Scientist: The target is a DUF4783 domain-containing protein from a Saprospiraceae bacterium.

Target sequence: MMRILRICVFLFLSQLASGQNINGVFEAIRKVDLVALNVLFDNKMEYCYDNQIEFVDKTIALKALKAFLERNAPKSMTPMHKGNSKGDDSNFAIAIMESTNGKKFRFYIYAETIQGKTLVQELRIDKVN

Starting nanobody, numbered sequentially along the chain: QVQLQESGGGLVQAGGSLRLSCAASGRTSRIRVMGWFRQAPGKEREFVAAINLKTGETYDADSVKGRFAISRDNAKNTVYLQMNSLKPEDTAVYYCAAGRHNELTTDPSIYSYWGQGTQVTVSS

Predicted starting complex, target first:
């Protein structure tokens, strides 16, 4: 019983640590999972909304994103084209968020994978009318 | 922060040539791709050409293939657009763009940094 439980927990943790791809970031945004996003964001990153790019600590970026998602609660988060390559080598991703308030936003993220760990270094949010 | 400054625009007669320059400054060490877009009045921003700064690989829009050539000078953090056999339909504001993305993409929304643009006018 305990050996089976330890194997299941280990396999579960192994799956969680198996190098989540960049699209896992969009699921965390859709869920407003700030704990997951805190792990996924690099300590310093570029945050851009309304054409204003700021290089900030992730705590500032998370605070801004939290405020944005409070004003624009996610209804859906649909990944778009990741580029024209084979798709598994892309270091960026795009998704369209539809908010419960009827507005749509394009999310662009750029990430580096360091030792199998994806760290978001740029997040940009643009209105889509 | 990355700043892009275009230069080399102006008025030229059809059949003529221009060379645009785009100098990058600031935190440029992670810039992987630079490119050129153009926007004519009342039209959407159109891809022109892009270059991978590490490999030198280039990609040109079909509308300019064979007439325009993008190149780089990494020592100066500068890319160039050589425009030959210019036509009146090449008239536009030309924008330099750059990003850390790893593809020669034609989608302007993927490029993170933009210049102010330089006017190119081709008279008939």
């Amino acid at each position: 019983m305990m050996r089976i439980l330890r194997i299941c927990v280990f396999l579960f943790l192994s799956q969680l640590a198996s190098g989540q791809n960049i699209n896992g970031v969009f699921e965390a945004i859709r869920k407003v999972d700030l704990v997951a996003l805190n792990v996924l964001f690099d300590n310093k990153m570029e945050y851009c909304y309304d054409n204003q790019i700021e290089f900030v600590d992730k705590t500032i970026a998370l605070k801004a994103l939290k405020a944005f998602l409070e004003r624009n609660a996610p209804k859906s988060m649909t990944p778009m084209h990741k580029g024209n390559s084979k798709g598994d080598d892309s270091n960026f991703a795009i998704a369209i968020m539809e908010s419960t308030n009827g507005k749509k936003f394009r999310f662009y993220i750029y990430a580096e994978t360091i030792q199998g760990k994806t760290l978001v270094q740029e997040l940009r949010i643009d209105k889509v009318n | 922060q990355v700043q892009l400054q275009e230069s080399g625009g102006g008025l030229v007669q059809a059949g003529g040539s221009l060379r645009l320059s785009c100098a990058a400054s600031g935190r440029t060490s992670r810039i992987r791709v630079m490119g050129w877009f153009r926007q004519a009045p009342g039209k959407e921003r159109e891809f022109v050409a892009a270059i991978n700064l590490k490999t030198g690989e280039t990609y040109d829009a079909d509308s300019v293939k064979g007439r325009f050539a993008i190149s780089r000078d990494n020592a100066k953090n500068t890319v160039y657009l050589q425009m030959n056999s210019l036509k009146p339909e090449d008239t536009a504001v030309y924008y330099c763009a750059a990003g850390r993305h790893n593809e020669l993409t034609t989608d302007p929304s993927i490029y993170s940094y933009w210049g102010q643009g330089t006017q190119v006018t081709v008279s008939s």

All structures and effects on binding here come from computation rather than experiment.

If the binder's Ile110 to Tyr, in CDR3, is the only difference from the start, does binding stay the same?

Colleague: No, it is predicted to fall sharply. Ile110 rests against the target's Phe92, Ile94 and Tyr108, whereas the tyrosine candidate cannot be placed reliably. That hydrophobic patch may lack room for a large ring. The starting sequence remains the working design.

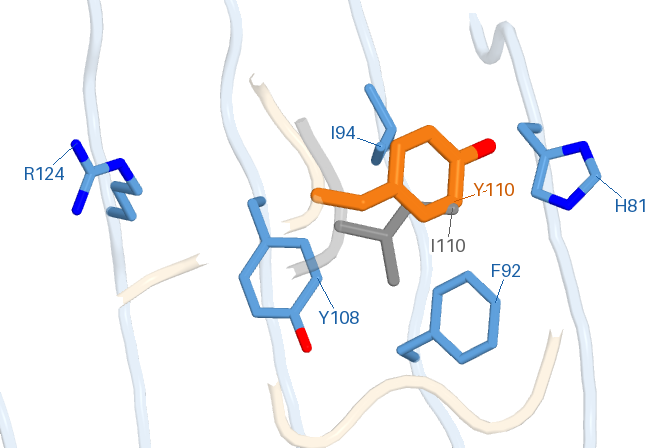
Ile110 to Tyr near target Phe92, Ile94 and Tyr108, with the old side chain gray, the new one orange and target residues blue. Only one of the repeated predictions is pictured each time, with dashes for its possible hydrogen bonds; only those that persist from model to model count as bonds in the text.

Scientist: Is Tyr111 to His, next along the binder's CDR3, worth keeping?

Colleague: No, predicted binding declines. Tyr111 only grazes the target's Arg124, and with histidine the binding position is uncertain. So faint a contact doesn't explain the loss.

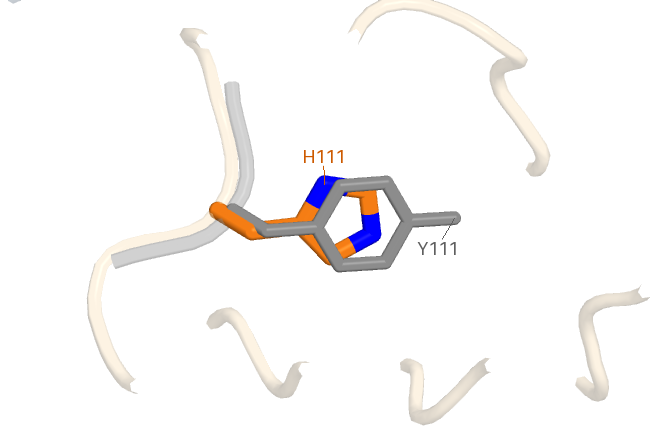
Tyr111 to His, with no target residue close enough to draw.

Scientist: How would you characterise the binder's Ser109 to His, also in CDR3?

Colleague: Predicted binding improves. The backbone hydrogen bond to the target's Arg124 survives, and the ring now lies against its Arg106. Histidine probably reaches surface that serine is too short to cover. His109 joins the working design.

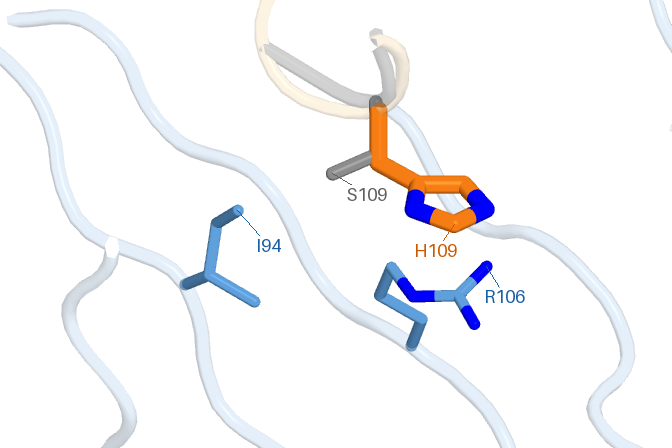
Ser109 to His beside target Ile94 and Arg106.

Scientist: With only the binder's Arg100 to Thr, in CDR3, does binding hold steady?

Colleague: No, a large drop is expected. Arg100 leans on the target's Tyr110 and hydrogen-bonds to its Gln121 and, through the backbone, its Asn91. Threonine gives no dependable complex. It may lack the reach and charge to suit the target's Glu46 and Glu122, the arginine's salt-bridge partners in the starting design.

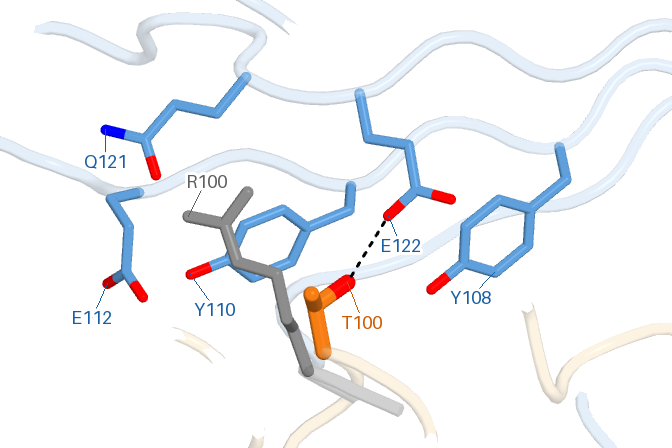
Arg100 to Thr near target Tyr110, Gln121 and Glu122.

Scientist: Is the binder's Ile110 to Val worth adopting?

Colleague: Not especially; predicted binding hardly changes. Valine, one carbon smaller, keeps the target's Phe92 and Tyr108 but loses its Ile94. A compact branched side chain seems sufficient here. The working design stays as it is.

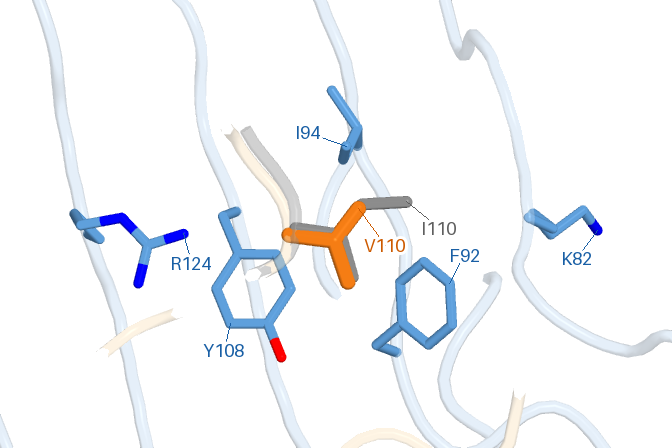
Ile110 to Val beside target Phe92, Ile94 and Tyr108.

Scientist: What is the outcome when the binder takes Arg30 to Thr in CDR1, plus Arg100 to Leu, Ile110 to Tyr and Ser112 to Glu in CDR3?

Colleague: Severely impaired binding is predicted, with no trustworthy placement. Ser112 hydrogen-bonds to the target's Glu122 and Arg124, so glutamate could set acid against acid. The candidate also removes the charge at position 100 and repeats the tyrosine that fares badly alone. The blame can't be apportioned.

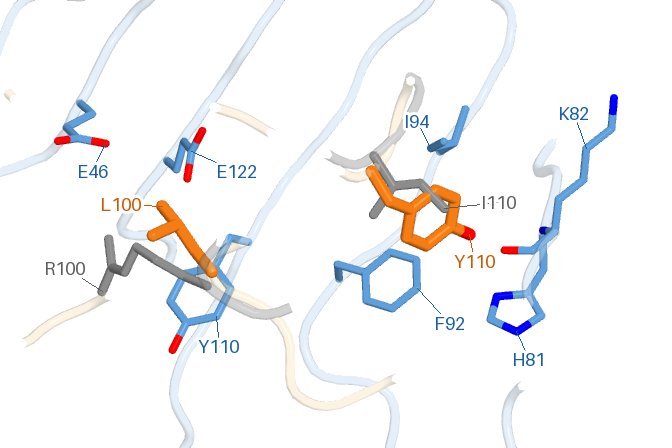
Ile110 to Tyr and Arg100 to Leu, overlaid on the earlier design's pose, near target Glu46, Phe92 and Tyr110.

Scientist: Does binding stay level with Arg100 to Lys, Asn102 to Thr, Thr105 to Asp and Ile110 to Val in the binder's CDR3?

Colleague: No, it is predicted to increase. Lys100 still meets the target's Tyr110, and trades arginine's hydrogen bonds for salt bridges with Glu46 and Glu122. Val110 contacts target Phe92 and makes a backbone hydrogen bond to Tyr108. Meanwhile, Thr102 gives up bonds to target Asp89 and Asn91, and Asp105 only skims the surface. The charge pairing may outweigh the losses, though no candidate isolates it. All four mutations enter the working design.

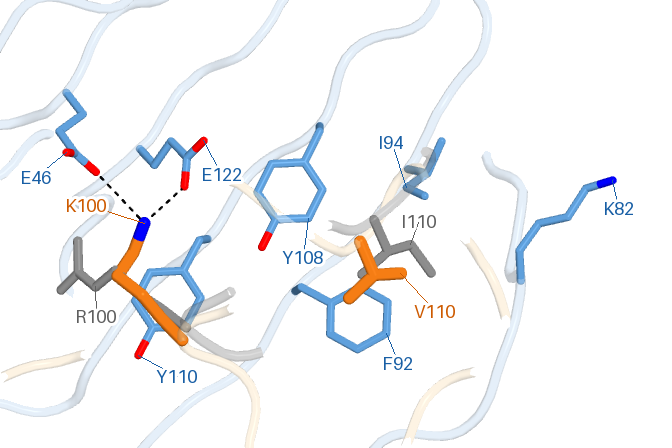
Arg100 to Lys and Ile110 to Val near target Glu46, Phe92, Tyr108 and Glu122.

Scientist: Does the binder's Asp107 to Asn, in CDR3, merit keeping?

Colleague: Not particularly; computed binding is about the same. Aspartate brushes the target's Lys82, Gly83 and Ile94, and asparagine just reaches its His81 and Ile94. Charge seems to matter little at so loose a contact, and the working design is unchanged.

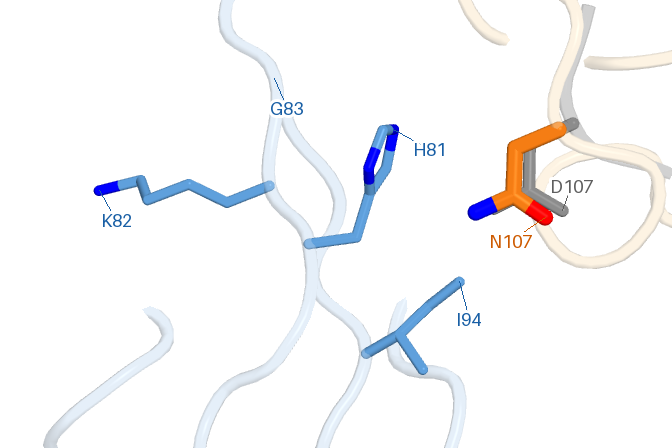
Asp107 to Asn near target His81, Lys82, Gly83 and Ile94.

Scientist: Describe the effect of the binder's Lys100 to Tyr.

Colleague: Predicted binding is greatly impaired, and no clear bound arrangement emerges. Tyrosine cannot replace lysine's salt bridges to the target's Glu46 and Glu122, which suggests that bulk is no substitute for positive charge.

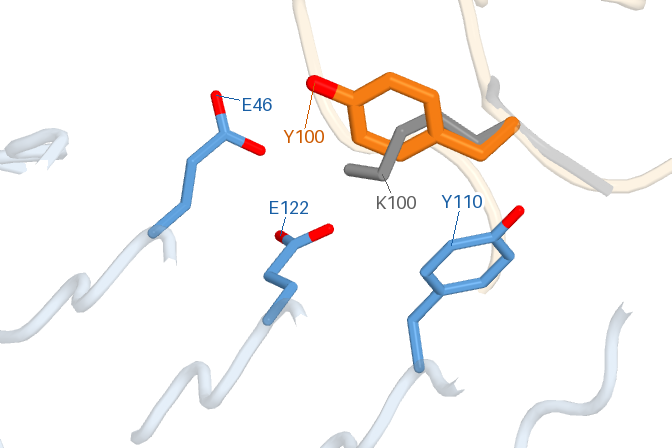
Lys100 to Tyr, overlaid on the earlier design's pose, near target Glu46, Tyr110 and Glu122.

Scientist: If the binder differs by Arg30 to Tyr, Lys100 to Val, Asp105 to Gln and Ser112 to Met, is binding the same?

Colleague: No, it is expected to decrease steeply, and the new contacts are unresolved. In the working design, Arg30 hydrogen-bonds to the target's Gln121, while Lys100 and Ser112 both engage its Glu122. Hydrophobic replacements plausibly leave that acid without partners, although the effects can't be separated.

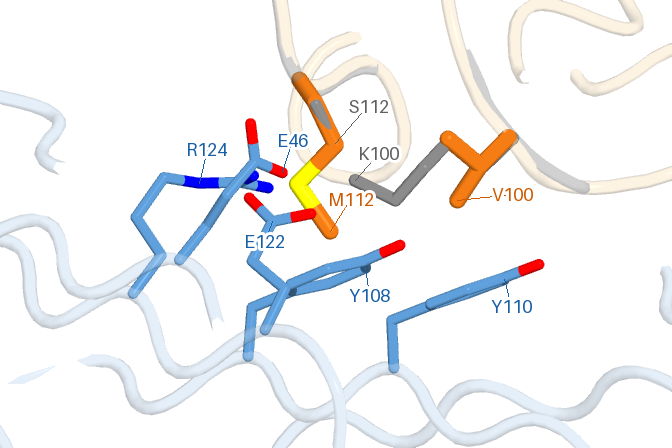
Ser112 to Met and Lys100 to Val, overlaid on the earlier design's pose, near target Glu46, Glu122 and Arg124.

Scientist: Are Asp107 to Gly, Val110 to Gln, Tyr111 to Leu and Tyr113 to Met, all in the binder's CDR3, worth taking on?

Colleague: No, predicted binding declines heavily, with no convincing fit to the target. Glutamine puts a polar group where Val110 meets target Phe92, and methionine lacks the hydroxyl that Tyr113 can offer target Glu46. Either could contribute, as could a loop loosened by glycine.

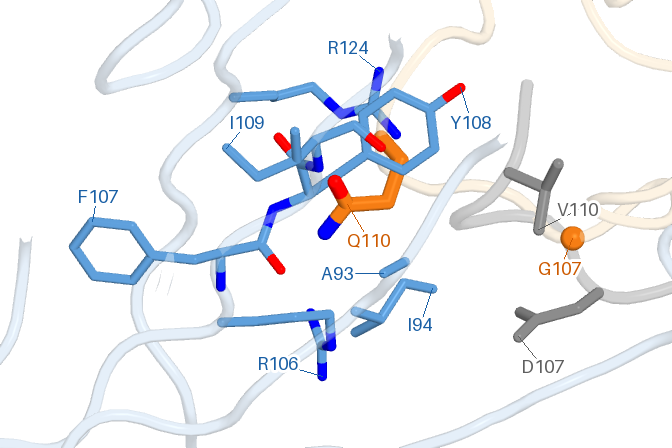
Val110 to Gln and Asp107 to Gly, overlaid on the earlier design's pose, near target Ile94, Arg106 and Tyr108.

Scientist: How does the binder fare with Lys100 to Asp, Glu103 to Arg, Tyr111 to Asp and Ser112 to Arg in CDR3?

Colleague: Its modelled binding is badly impaired, and its placement is in doubt. Aspartate at 100 would face the target's Glu46 and Glu122, probably turning attraction into repulsion. The candidate also replaces Glu103, which contacts target Ser85 and Lys86, and Ser112, which bonds to Glu122, so several causes are possible.

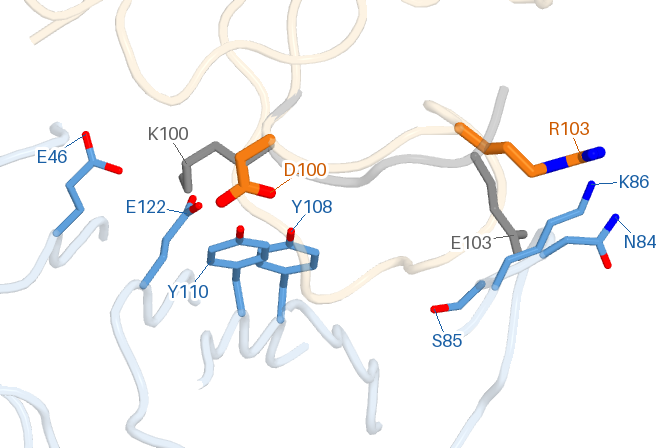
Glu103 to Arg and Lys100 to Asp, overlaid on the earlier design's pose, near target Glu46, Lys86 and Glu122.

Scientist: Is binding unchanged by the binder's Lys100 to Ser, Thr102 to Ile, Asp105 to Asn and Tyr111 to Phe?

Colleague: No, a large decrease is predicted. Ser100 stays against the target's Tyr110 and makes a backbone hydrogen bond to it, but the salt bridges disappear. The other mutated positions touch only lightly before and after. The missing charge is the likeliest cause, though binder Tyr113 also loses its packing against target Glu46.

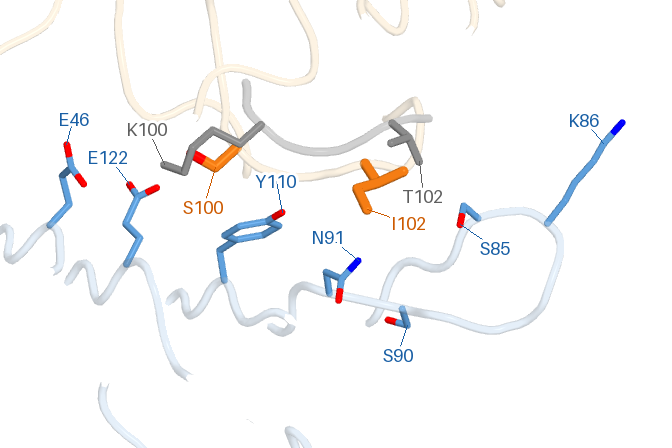
Lys100 to Ser and Thr102 to Ile near target Glu46, Ser85, Tyr110 and Glu122.

Scientist: Should the binder adopt Arg27 to His in CDR1, along with Glu103 to Asp, Tyr111 to Trp and Ser112 to Asp?

Colleague: No, expected binding falls a long way, and the complex is too uncertain to show new contacts. Arg27 lies against the target's Phe55, and Ser112 bonds to its Glu122. Aspartate might repel that glutamate, but this mutation isn't tested alone.

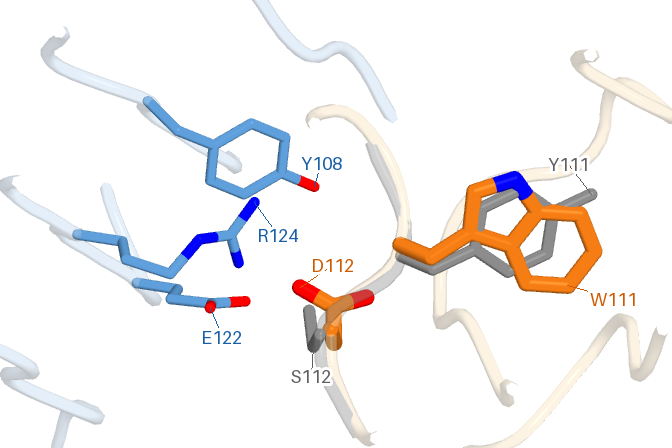
Ser112 to Asp and Tyr111 to Trp, overlaid on the earlier design's pose, near target Tyr108, Glu122 and Arg124.

Scientist: Characterise the binder's Leu53 to Thr in CDR2, combined with Glu103 to Val, Thr106 to Pro and Asp107 to Asn in CDR3.

Colleague: Predicted binding is greatly improved. Where Glu103 reaches toward the target's Ser85 and Lys86 loop, Val103 settles onto Gly83 and Phe92 in its strands, a surface likely to suit a nonpolar side chain. Asn107 and Asp105 now sit against target His81. Binder His101 gains contact with target Tyr110, and the Thr102 backbone bonds to target Ser85.

Binder positions 53 and 106 make no lasting contact before or after, though proline may stiffen the loop. Asp107 to Asn does little alone, so the gain probably needs the others. The working design takes all four.

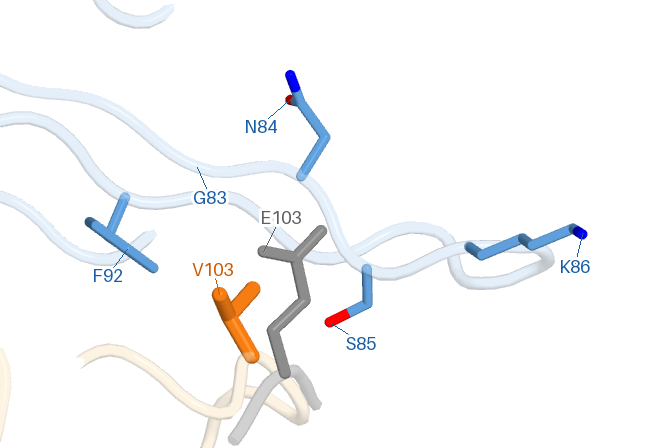
Glu103 to Val near target Gly83, Ser85, Lys86 and Phe92.

Scientist: With the binder's Arg30 to Ile, Lys100 to Arg, Thr102 to Ser and His109 to Tyr, does binding remain the same?

Colleague: No, it is computed to decrease. Ile30 loses arginine's salt bridge to the target's Glu112 and hydrogen bond to Gln121. Arg100 bonds to that glutamine and pairs with target Glu46, but not Glu122. Tyr109 stays against target Arg106 without histidine's hydrogen bond to it, while Ser102 still bonds to target Ser85. Binder Arg32 also loses its bridge to target Asp88. Poorer charge pairing may be responsible, despite a new bridge from binder Arg27 to target Glu46.

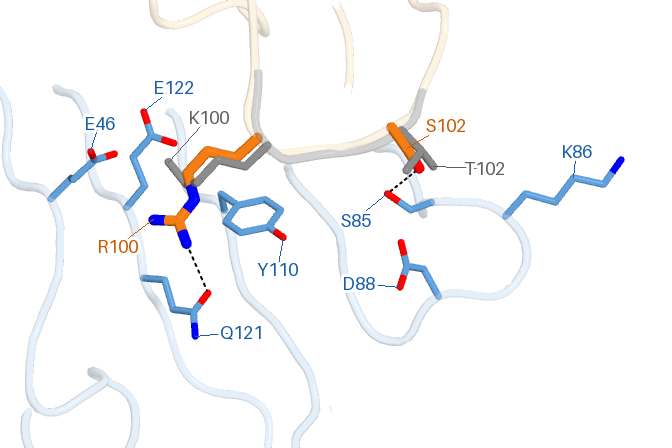
Lys100 to Arg and Thr102 to Ser near target Glu46, Ser85, Gln121 and Glu122.

Scientist: Is the binder's Ser112 to Asn worth keeping by itself?

Colleague: No, predicted binding drops markedly. Serine's hydrogen bond to the target's Glu122 gives way to glancing contacts with its Tyr108, Glu122 and Arg124. Binder Arg32, His101 and Val103 lose contacts too, suggesting that even a modestly larger side chain shifts the interface.

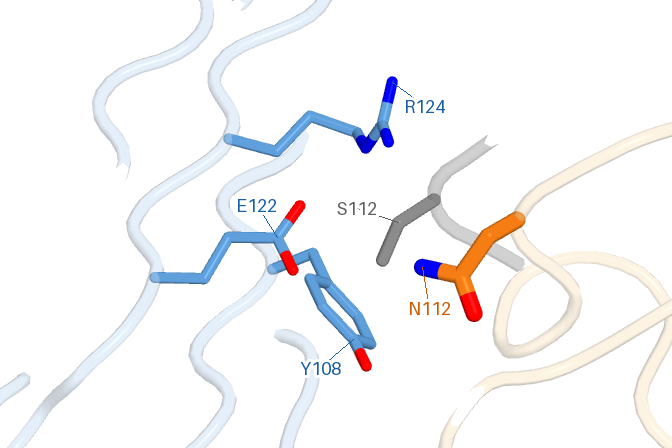
Ser112 to Asn beside target Tyr108, Glu122 and Arg124.

Scientist: What is the outcome of the binder's Arg32 to His, in CDR1?

Colleague: Strongly impaired binding is predicted. Arg32 forms a salt bridge with the target's Asp88 and hydrogen bonds with its Ser90 and Tyr110, whereas histidine scarcely reaches Asp88. It is probably too short and too weakly charged. Binder His101, Val103 and Val110 also lose some packing, and Arg32 stays.

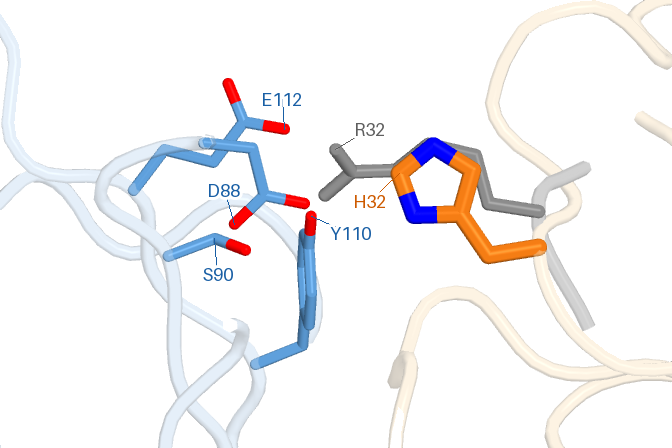
Arg32 to His near target Asp88, Ser90 and Tyr110.

Scientist: Which design is best overall?

Colleague: The one carrying Leu53 to Thr, Arg100 to Lys, Asn102 to Thr, Glu103 to Val, Thr105 to Asp, Thr106 to Pro, Asp107 to Asn, Ser109 to His and Ile110 to Val. It is predicted to bind far better than the start, with a confidently modelled interface.

Final sequence: QVQLQESGGGLVQAGGSLRLSCAASGRTSRIRVMGWFRQAPGKEREFVAAINTKTGETYDADSVKGRFAISRDNAKNTVYLQMNSLKPEDTAVYYCAAGKHTVLDPNPHVYSYWGQGTQVTVSS

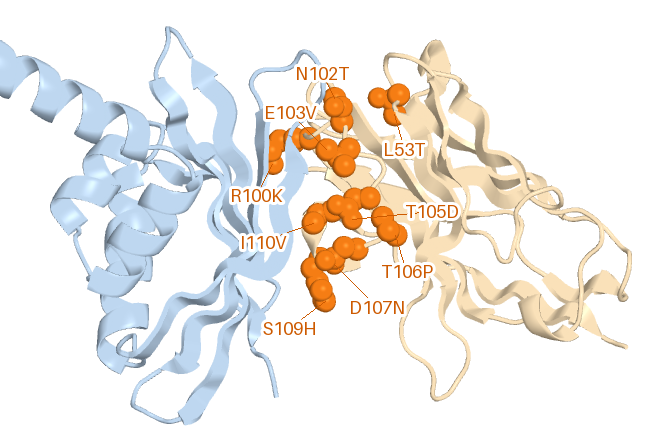
The whole final complex, with the target pale blue, the binder pale orange and side chains that differ from the start as orange spheres.

Scientist: What does this target want from a binder?

Colleague: The predictions favor long, positively charged side chains opposite its acids: binder Lys100 with target Glu46 and Glu122, Arg32 with target Asp88 and, less firmly established, Arg30 with target Glu112. They favor compact hydrophobic residues around the target's Phe92, with valine or isoleucine at binder position 110 and, as part of a combined change, valine at 103. Binder Ser112 and Tyr113 supply hydrogen bonds to target Glu122 and Glu46 respectively, while binder His109 covers target Arg106.

In the binder, the predictions argue against neutral or acidic residues at 100, tyrosine at 110, histidine at 32 or 111, and side chains larger than serine at 112.